User: The target is a glutathione S-transferase N-terminal domain-containing protein from Motiliproteus.

Target sequence: MKSVRRALGLGVSVLETLVPRNRKRTLKGLSLYHYPACPYCLRVRFAMHRLGVAVECRDIDRRRRWREQLEGEGGKVQVPCLRIAGGDGDVWLYESAAIVDYLQARAREEGR

Starting binder: QNYKEYSEEEMKKILAILKKEGAEYIIYEEALLFSYKGKYYIAIDNEKKGTHNLWEISKKDYEDLKKEMKILIAEQ

Co-folded model of the target and the binder:
């Protein structure tokens, strides 16, 4: 996360030592299928940063099994996709705007 | 999935051009969002390769990303 800021000679807008990393809450039962340098995936990650939440991330370009799960269980190879664990089966949510709305609601429900 | 890989030095040159010509740009975390000669772009750090992926994006995506990045910058 540092090369754009460092390469461009810009000061850190918030000093990294002052950013409270322990304010992030890991939302259980969620997995984000993504790859890091994708603009639509970045939209979801920026929303998570704003909300102070984190989820398990599964890089489909790093592990073939994540790509295979997304295709076989989710139904199509498209990112971002949020996998939501459920007792009656998992939900695979494919739209970045819908994913952001879901995470926002979940962050509010988790009571902080 | 149309992006080009740029080195750190090439990204410095791009930013210098944007500054010289007074183009609109926004930087937050791993992303440089900008408009140039009627087109819209985002450069995203590819940490695995040490390069930056430059995407041409739609005006709508540019405006959506700009709004989110401005909120995040303002909250710092």
């Amino acid at each position: 996360m540092k090369s754009v800021r460092r390469a461009l000679g810009l000061g850190v807008s918030v000093l990294e030592t002052l950013v409270p990393r322990n304010r992030k809450r890991t939302l259980k039962g969620l997995s984000l299928y993504h790859y890091p340098a994708c603009p639509y995936c970045l939209r979801v990650r920026f929303a998570m940063h704003r909300l102070g939440v984190a989820v398990e991330c599964r890089d489909i370009d790093r592990r073939r099994r994540w790509r295979e799960q997304l295709e076989g269980e989710g139904g199509k190879v498209q990112v971002p996709c949020l996998r939501i664990a459920g007792g009656d089966g998992d939900v695979w949510l494919y739209e970045s705007a819908a994913i952001v709305d879901y995470l926002q609601a979940r962050a509010r429900e988790e009571g902080r | 999935q149309n992006y080009k890989e740029y080195s750190e030095e090439e990204m410095k040159k791009i930013l210098a051009i944007l500054k010289k010509e007074g183009a609109e740009y926004i930087i937050y975390e791993e992303a440089l969002l900008f408009s140039y000669k009627g087109k819209y772009y985002i450069a995203i750090d590819n940490e695995k390769k040490g390069t930056h992926n430059l995407w041409e994006i739609s005006k709508k995506d540019y405006e959506d990303l700009k709004k989110e990045m401005k909120i995040l910058i303002a909250e710092q």

Model: All structures and effects here are model predictions, untested by experiment.

User: Does the L15W+L72Y variant retain less affinity than the starting design, our reference?

Model: Yes, it is predicted to retain far less. Binder Leu15, in helix 1, rests on target Leu8, and Leu72, in helix 2, lies against target Phe46, His49 and Arg50. The variant has no reliable binding pose. Either aromatic may be too bulky for its leucine's place.

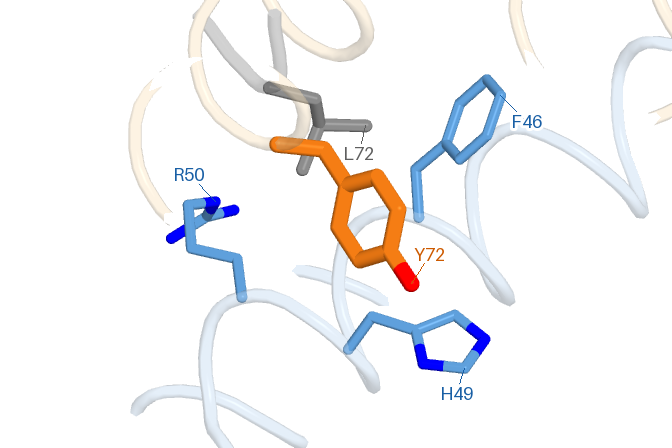
L72Y near target Phe46, His49 and Arg50, with the old side chain gray, the new one orange and target residues blue. Only one of the repeated predictions is pictured each time, with dashes for its possible hydrogen bonds; a bond that most other predictions lack is treated as absent in the text.

User: If E30D+K48D were made, would it lose grip on the target?

Model: No, its predicted grip tightens, and it becomes the reference. Both are loop positions. Binder Lys48 pairs with target Asp59 but sits near the like-charged Arg62, whereas Asp48 forms a salt bridge with that arginine, plausibly relieving repulsion. Asp30 keeps the bridge to target Arg45 but gives up contact with Leu42. Binder Glu29 now also pairs with Arg45, while Tyr28 loses its hydrogen bond to target His49.

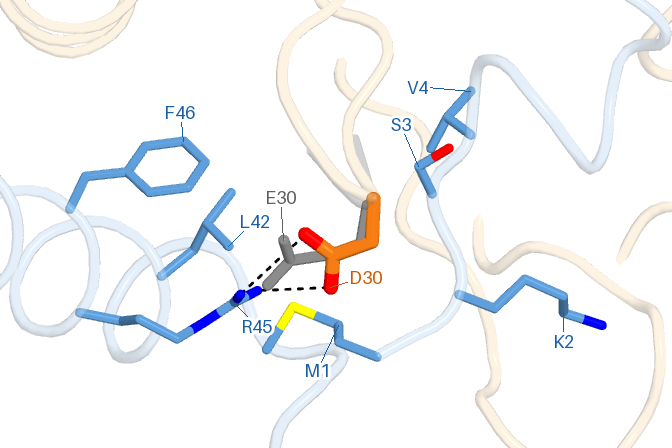
E30D with target Leu42, Arg45 and Phe46.

User: Rate E8Y+M11K+L15F+E29F as positive, negative or null for affinity.

Model: Strongly negative, by prediction. In binder helix 1, Glu8 touches target Ala7, and Met11 and Leu15 lie by target Leu8. Phe29 cannot replace Glu29's salt bridge to target Arg45, which may matter, but no dependable pose emerges to separate the four effects.

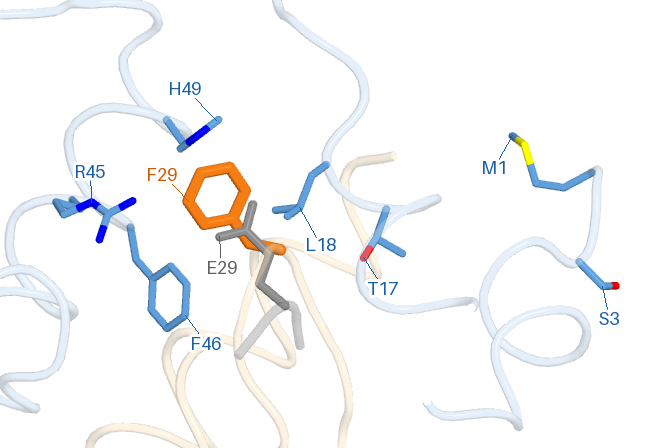
E29F near target Arg45, Phe46 and His49.

User: Would D30A+A31W tighten or loosen the grip?

Model: Loosen it greatly, the model suggests, leaving no convincing pose. Binder Ala30 lacks the charge that pairs with target Arg45. Ala31, in strand 3, just grazes target Val4, Leu42 and Phe46, and there may be no room there for tryptophan.

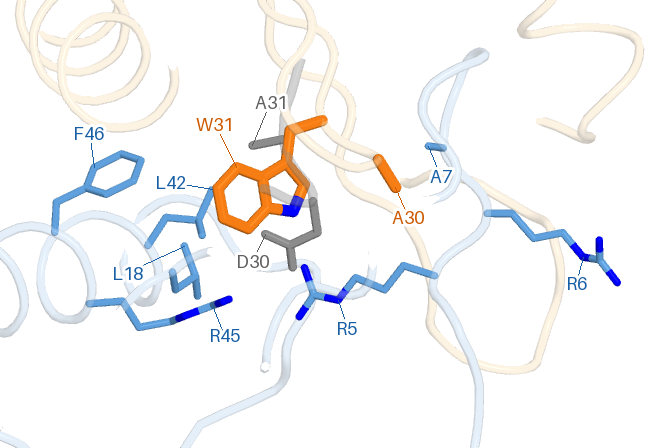
D30A and A31W near target Leu42, Arg45 and Phe46.

User: Does Y28R+L65M retain less affinity than the reference?

Model: Yes, much less is expected, and the binder's placement becomes uncertain. Its Tyr28, in strand 2, lies against target Phe46, and Leu65, in helix 2, against target Arg43. Arginine at 28 removes an aromatic contact and brings positive charge toward an arginine-rich helix, a likely poor match.

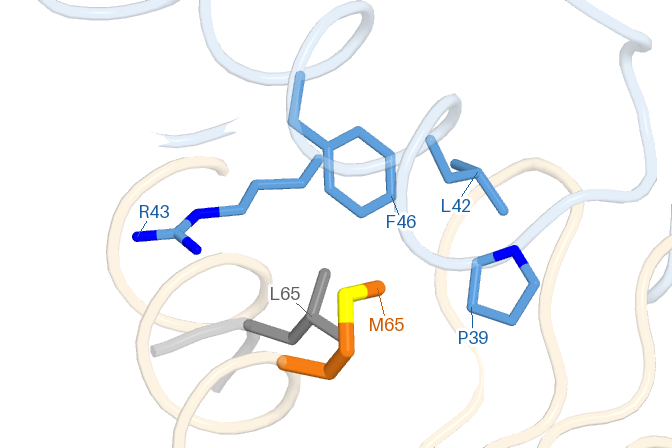
L65M near target Pro39, Leu42, Arg43 and Phe46.

User: Would A31S+D48A lose grip?

Model: Yes, the computed grip loosens. Binder Ala48 loses the salt bridge to target Arg62 and finds no lasting substitute. Ser31 brushes target Leu42 and Phe46 much as alanine does, but puts a hydroxyl in greasy surroundings. Either could contribute, and a new hydrogen bond from binder Glu29 to target His49 does not compensate.

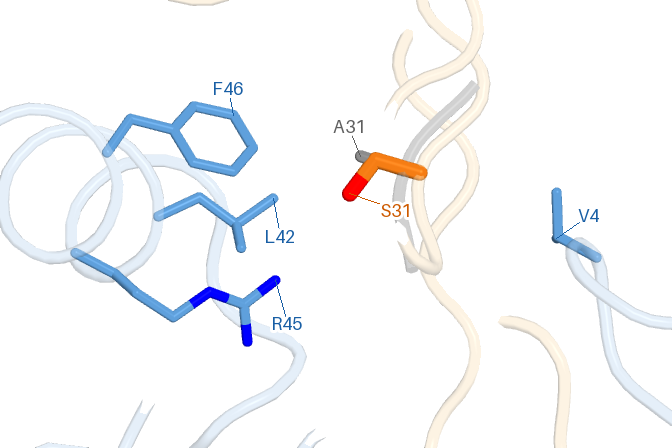
A31S with target Val4, Leu42, Arg45 and Phe46.

User: How does A43N+W55I rate for affinity?

Model: Most likely very negative, with no trustworthy pose predicted. Binder Trp55, in strand 5, covers target Cys38 and Pro39 and hydrogen-bonds to the backbone of Ala37. Isoleucine has neither the broad ring nor its NH donor. Binder Ala43, in strand 4, hardly reaches target Val4, though asparagine there might disturb the fold.

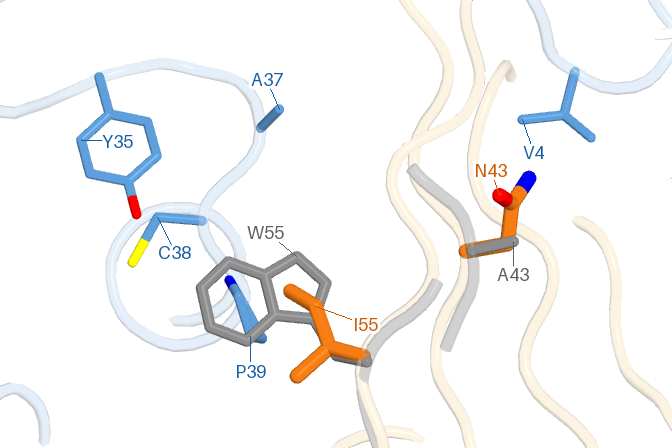
W55I and A43N, overlaid on the earlier pose, near target Val4, Ala37, Cys38 and Pro39.

User: Does E8H+Y28K tighten or loosen the grip?

Model: It loosens it sharply in the prediction. Binder His8 touches target Ala7 as glutamate does, but Lys28 only skims target Phe46, and binder Glu68 stops packing against target Arg50. The lost ring is a plausible cause, although both mutations also make the binder less negative.

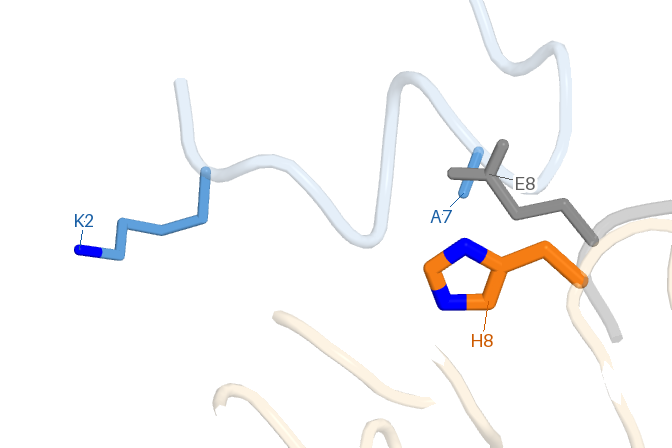
E8H with target Lys2 and Ala7.

User: Does I27M+E29Q+I44L+M69R retain less affinity?

Model: Yes, far less in the model, which finds no settled pose. In the reference, binder Ile27 meets target Arg5, Glu29 pairs with Arg45, Ile44 sits against Ala37, Cys38, Pro39 and Leu42, and Met69 touches Phe46. The variant removes an acid, reshapes a central hydrophobic contact and puts a charge by Phe46, any of which could hurt.

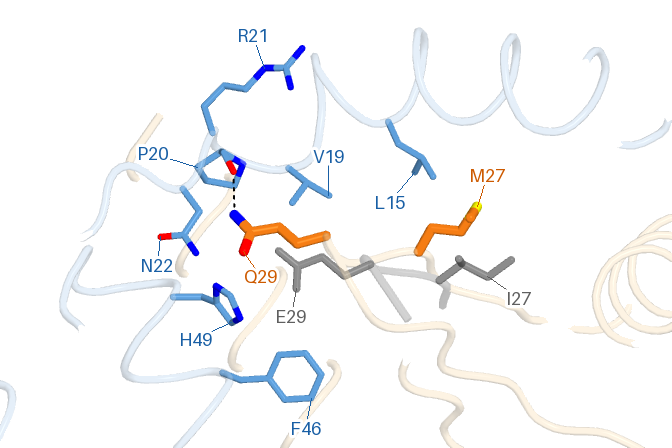
E29Q and I27M near target Arg21, Phe46 and His49.

User: If D45W+E68Y were made, would it lose grip?

Model: Yes, a large loss is predicted, with no clear docking position. Binder Glu68, in helix 2, lies along target Phe46 and forms a salt bridge with Arg50, while Asp45, in strand 4, touches target Lys2. Both acids beside basic partners become bulky neutral rings, probably sacrificing attraction.

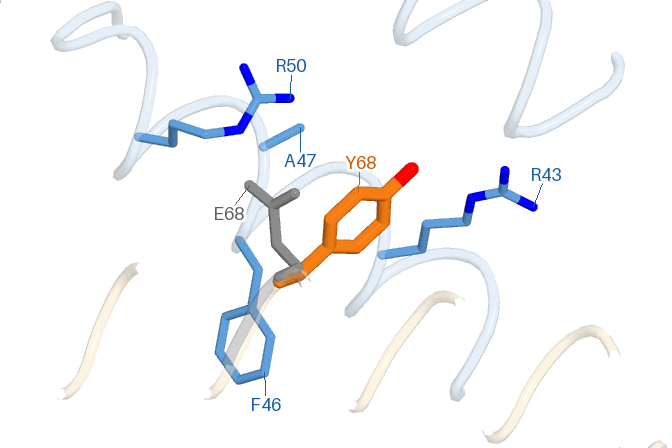
E68Y, overlaid on the earlier pose, near target Arg43, Phe46, Ala47 and Arg50.

User: Rate E8K+E29L+E47Q+E68N for affinity.

Model: Heavily negative, as modelled, and the binder shifts. Its Leu29 trades the bridge to target Arg45 for faint hydrophobic contacts, and Asn68 keeps target Phe46 but offers Arg50 only a hydrogen bond. Binder Lys8 drifts off target Ala7, and Gln47 loses a marginal contact with target Lys2. Removing four acids probably suits this basic surface badly.

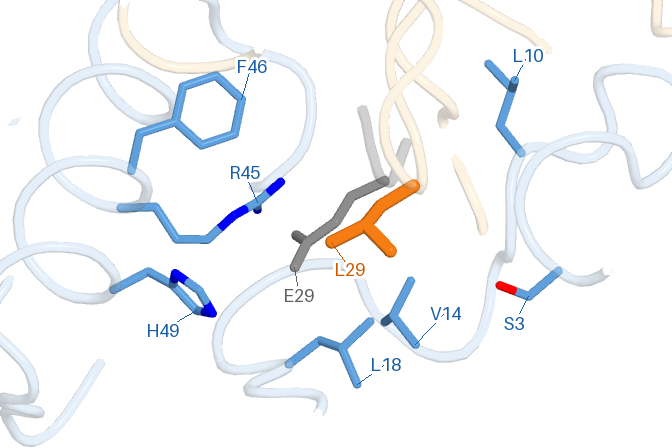
E29L with target Leu10, Val14, Leu18 and Arg45.

User: Would E29F+L65W tighten or loosen the grip?

Model: Loosen it a great deal, by prediction, and no credible pose remains. Binder position 29 again loses its salt bridge to target Arg45, while tryptophan may crowd the place where binder Leu65 meets target Arg43.

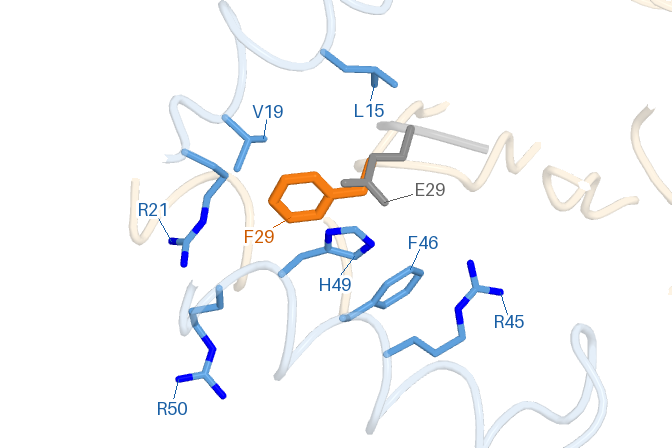
E29F near target Arg21, Arg45, Phe46 and His49.

User: Does D45E+D48Y+H52F+E75K retain less affinity?

Model: No, it is predicted to hold more, and becomes the reference. Binder Tyr48 lies against target Arg62 in place of the salt bridge, and aromatic rings pair well with arginine. Phe52, in strand 5, settles onto target Val4, which histidine only grazes. Lys75, in helix 2, adds a hydrogen bond to the backbone of target Arg50, where glutamate has no stable contact. Binder Glu45 touches target Lys2 more lightly than aspartate does. The credit cannot be divided among them.

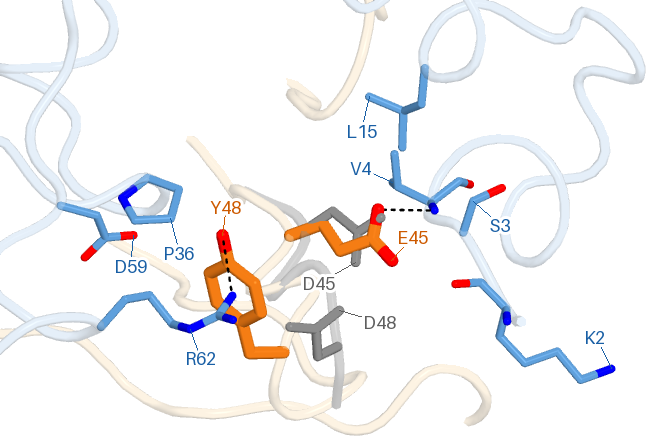
D45E and D48Y with target Lys2, Pro36, Asp59 and Arg62.

User: Would I42M+F52L+E68R+L72S lose grip?

Model: Yes, the expected grip is far looser, with no reliable pose. Binder Arg68 puts a like charge where glutamate pairs with target Arg50, and Ser72 is probably too small to cover target Phe46, His49 and Arg50. The other mutations alter binder Ile42's contact with target Pro39 and Phe52's with target Val4.

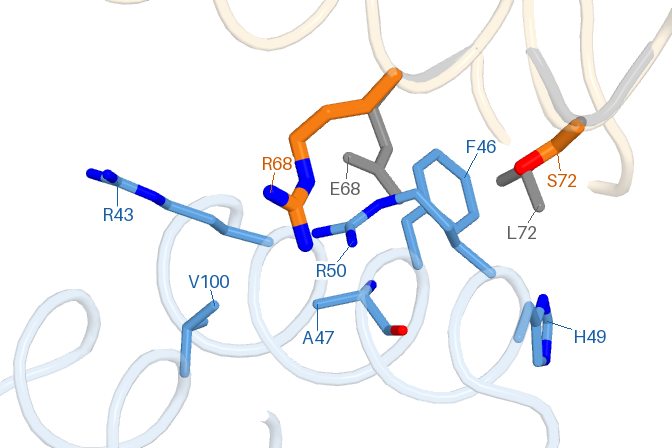
E68R and L72S, overlaid on the earlier pose, near target Phe46, His49 and Arg50.

User: Is E8K+I71P positive, negative or null?

Model: Negative, the prediction says. Binder Lys8 keeps contact with target Ala7 and adds a hydrogen bond to its backbone, but Pro71 loses isoleucine's contact with target Arg50. Binder Glu68 also stops packing there, and Lys75 loses its hydrogen bond. Proline may distort helix 2, which would explain these neighboring losses.

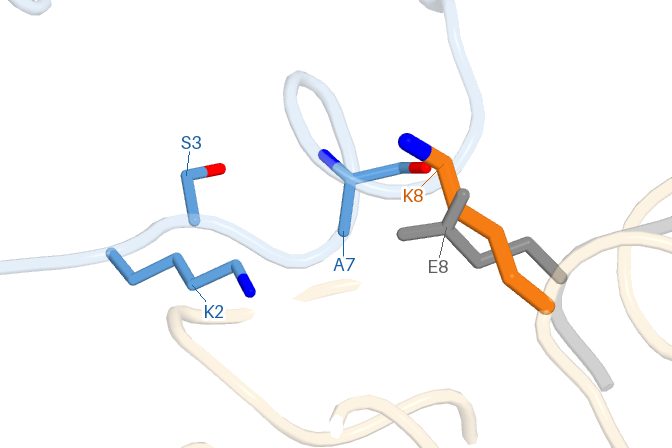
E8K with target Lys2, Ser3 and Ala7.

User: Would Y48P+W55F+L65F+L72E tighten or loosen the grip?

Model: Loosen it markedly in the model, with a shifted pose. Binder Pro48 scarcely reaches target Arg62. Phe55 still meets target Pro39 but cannot hydrogen-bond to Ala37, though binder Asn53 now does. Glu72 bonds to target His49 while abandoning Phe46 and Arg50. Binder Phe65 gains contact with target Pro39, Leu42, Arg43 and Phe46, apparently too little to offset the losses.

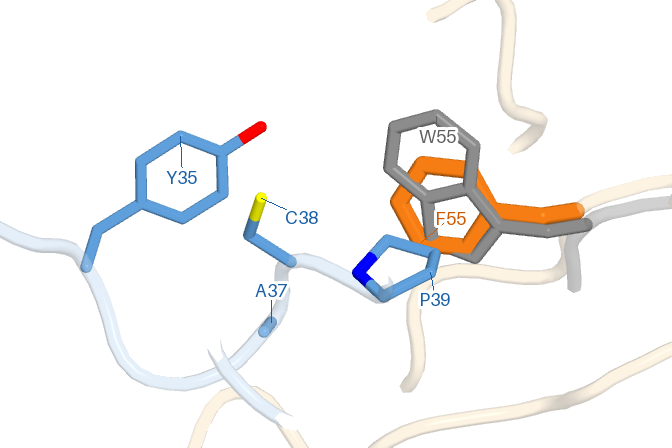
W55F with target Tyr35, Ala37, Cys38 and Pro39.

User: Does N53V+D64Q retain less affinity?

Model: Yes, less is predicted. Binder Val53, in strand 5, touches target Ala37 as asparagine does. Gln64, in helix 2, gains a hydrogen bond to target Arg43, which aspartate hardly reaches, while binder Ile71 slips off target Arg50. The contacts do not clearly explain the decline, though an acid near Arg43 is lost.

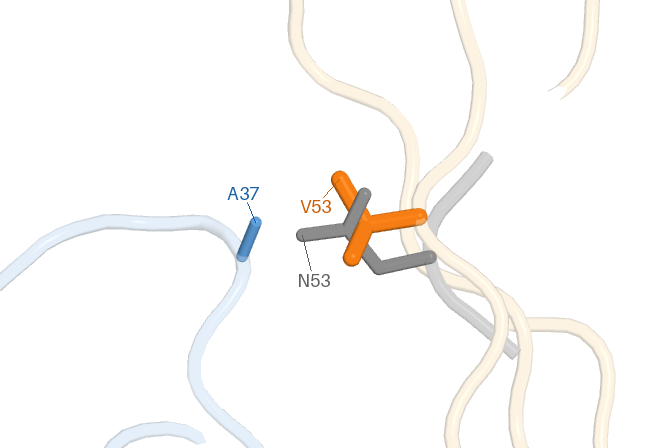
N53V with target Ala37.

User: If K12Y+Y28N+E47Q+D61E were made, would it lose grip?

Model: Yes, the computed grip loosens severely, and the pose is uncertain. Binder Lys12, Glu47 and Asp61 make only glancing contacts, with target Ala7, Met1, and Tyr40 and Arg43 respectively. Binder Tyr28's contact with target Phe46 is firmer, so losing that ring is a reasonable suspect.

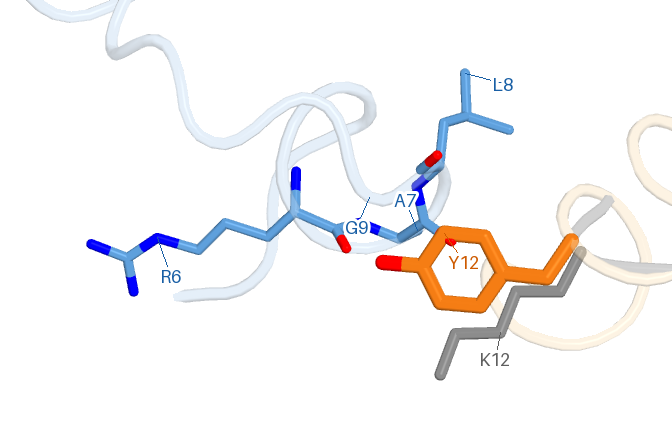
K12Y, overlaid on the earlier pose, near target Arg6, Ala7, Leu8 and Gly9.

User: Rate D30E+L65D for affinity.

Model: Positive, by prediction, so it becomes the reference. Binder Asp65 forms a salt bridge with target Arg43, which leucine only brushes in the preceding reference, and binder Asp61 now lies against that arginine too. Glu30, the starting residue restored, keeps target Arg45 and regains Leu42. Both gains may help, even though binder Glu29 loses its bridge to Arg45 and Ile71 its contact with target Arg50.

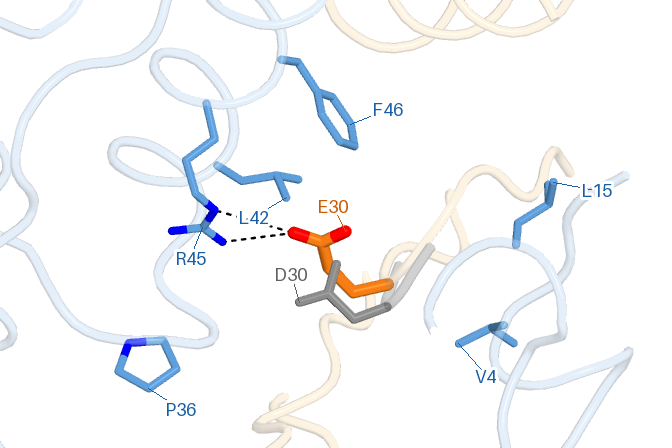
D30E with target Leu42, Arg45 and Phe46.

User: Which design is best overall, and what does this target want?

Model: The best is this last reference, which differs from the start by D45E+K48Y+H52F+L65D+E75K. Its modelled interface is confident and its predicted binding far better than the start's.

Final binder: QNYKEYSEEEMKKILAILKKEGAEYIIYEEALLFSYKGKYYIAIENEYKGTFNLWEISKKDYEDDKKEMKILIAKQ

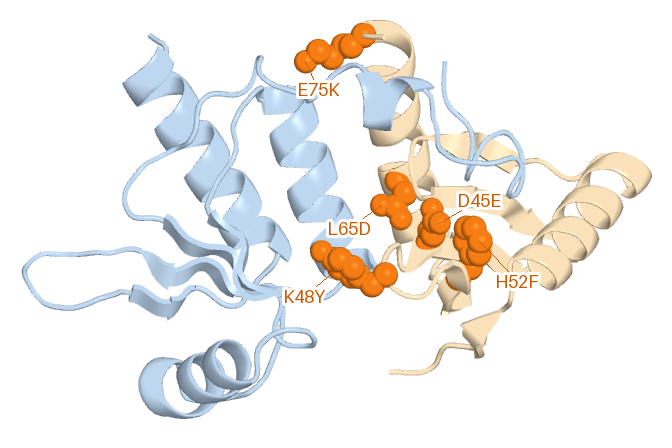
The final complex, with the target pale blue, the binder pale orange and side chains that differ from the start as orange spheres.

The predictions favor a hydrophobic center edged with acids that meet the target's arginines. Binder Glu30 pairs with target Arg45, Asp61 and Asp65 with Arg43, Glu68 with Arg50, and Glu29, in the final pose, with Arg21. In the center, binder Tyr28, a small Ala31, Met69 and Leu72 surround target Phe46. Binder Ile42, Ile44 and Trp55 cover target Pro39, with the tryptophan also bonding to the backbone of Ala37.

At the edges, the favored designs offer target Arg62 a tyrosine or aspartate from binder position 48, target Val4 a phenylalanine from 52, and the backbone of target Arg50 a lysine from 75.

The predictions disfavor removing the acids at binder 29, 30 and 68, replacing Tyr28, Trp55 or Leu72, adding large rings at 15, 31 or 65, and putting proline in helix 2. Every step changes several residues at once, so these preferences are inferred from combinations.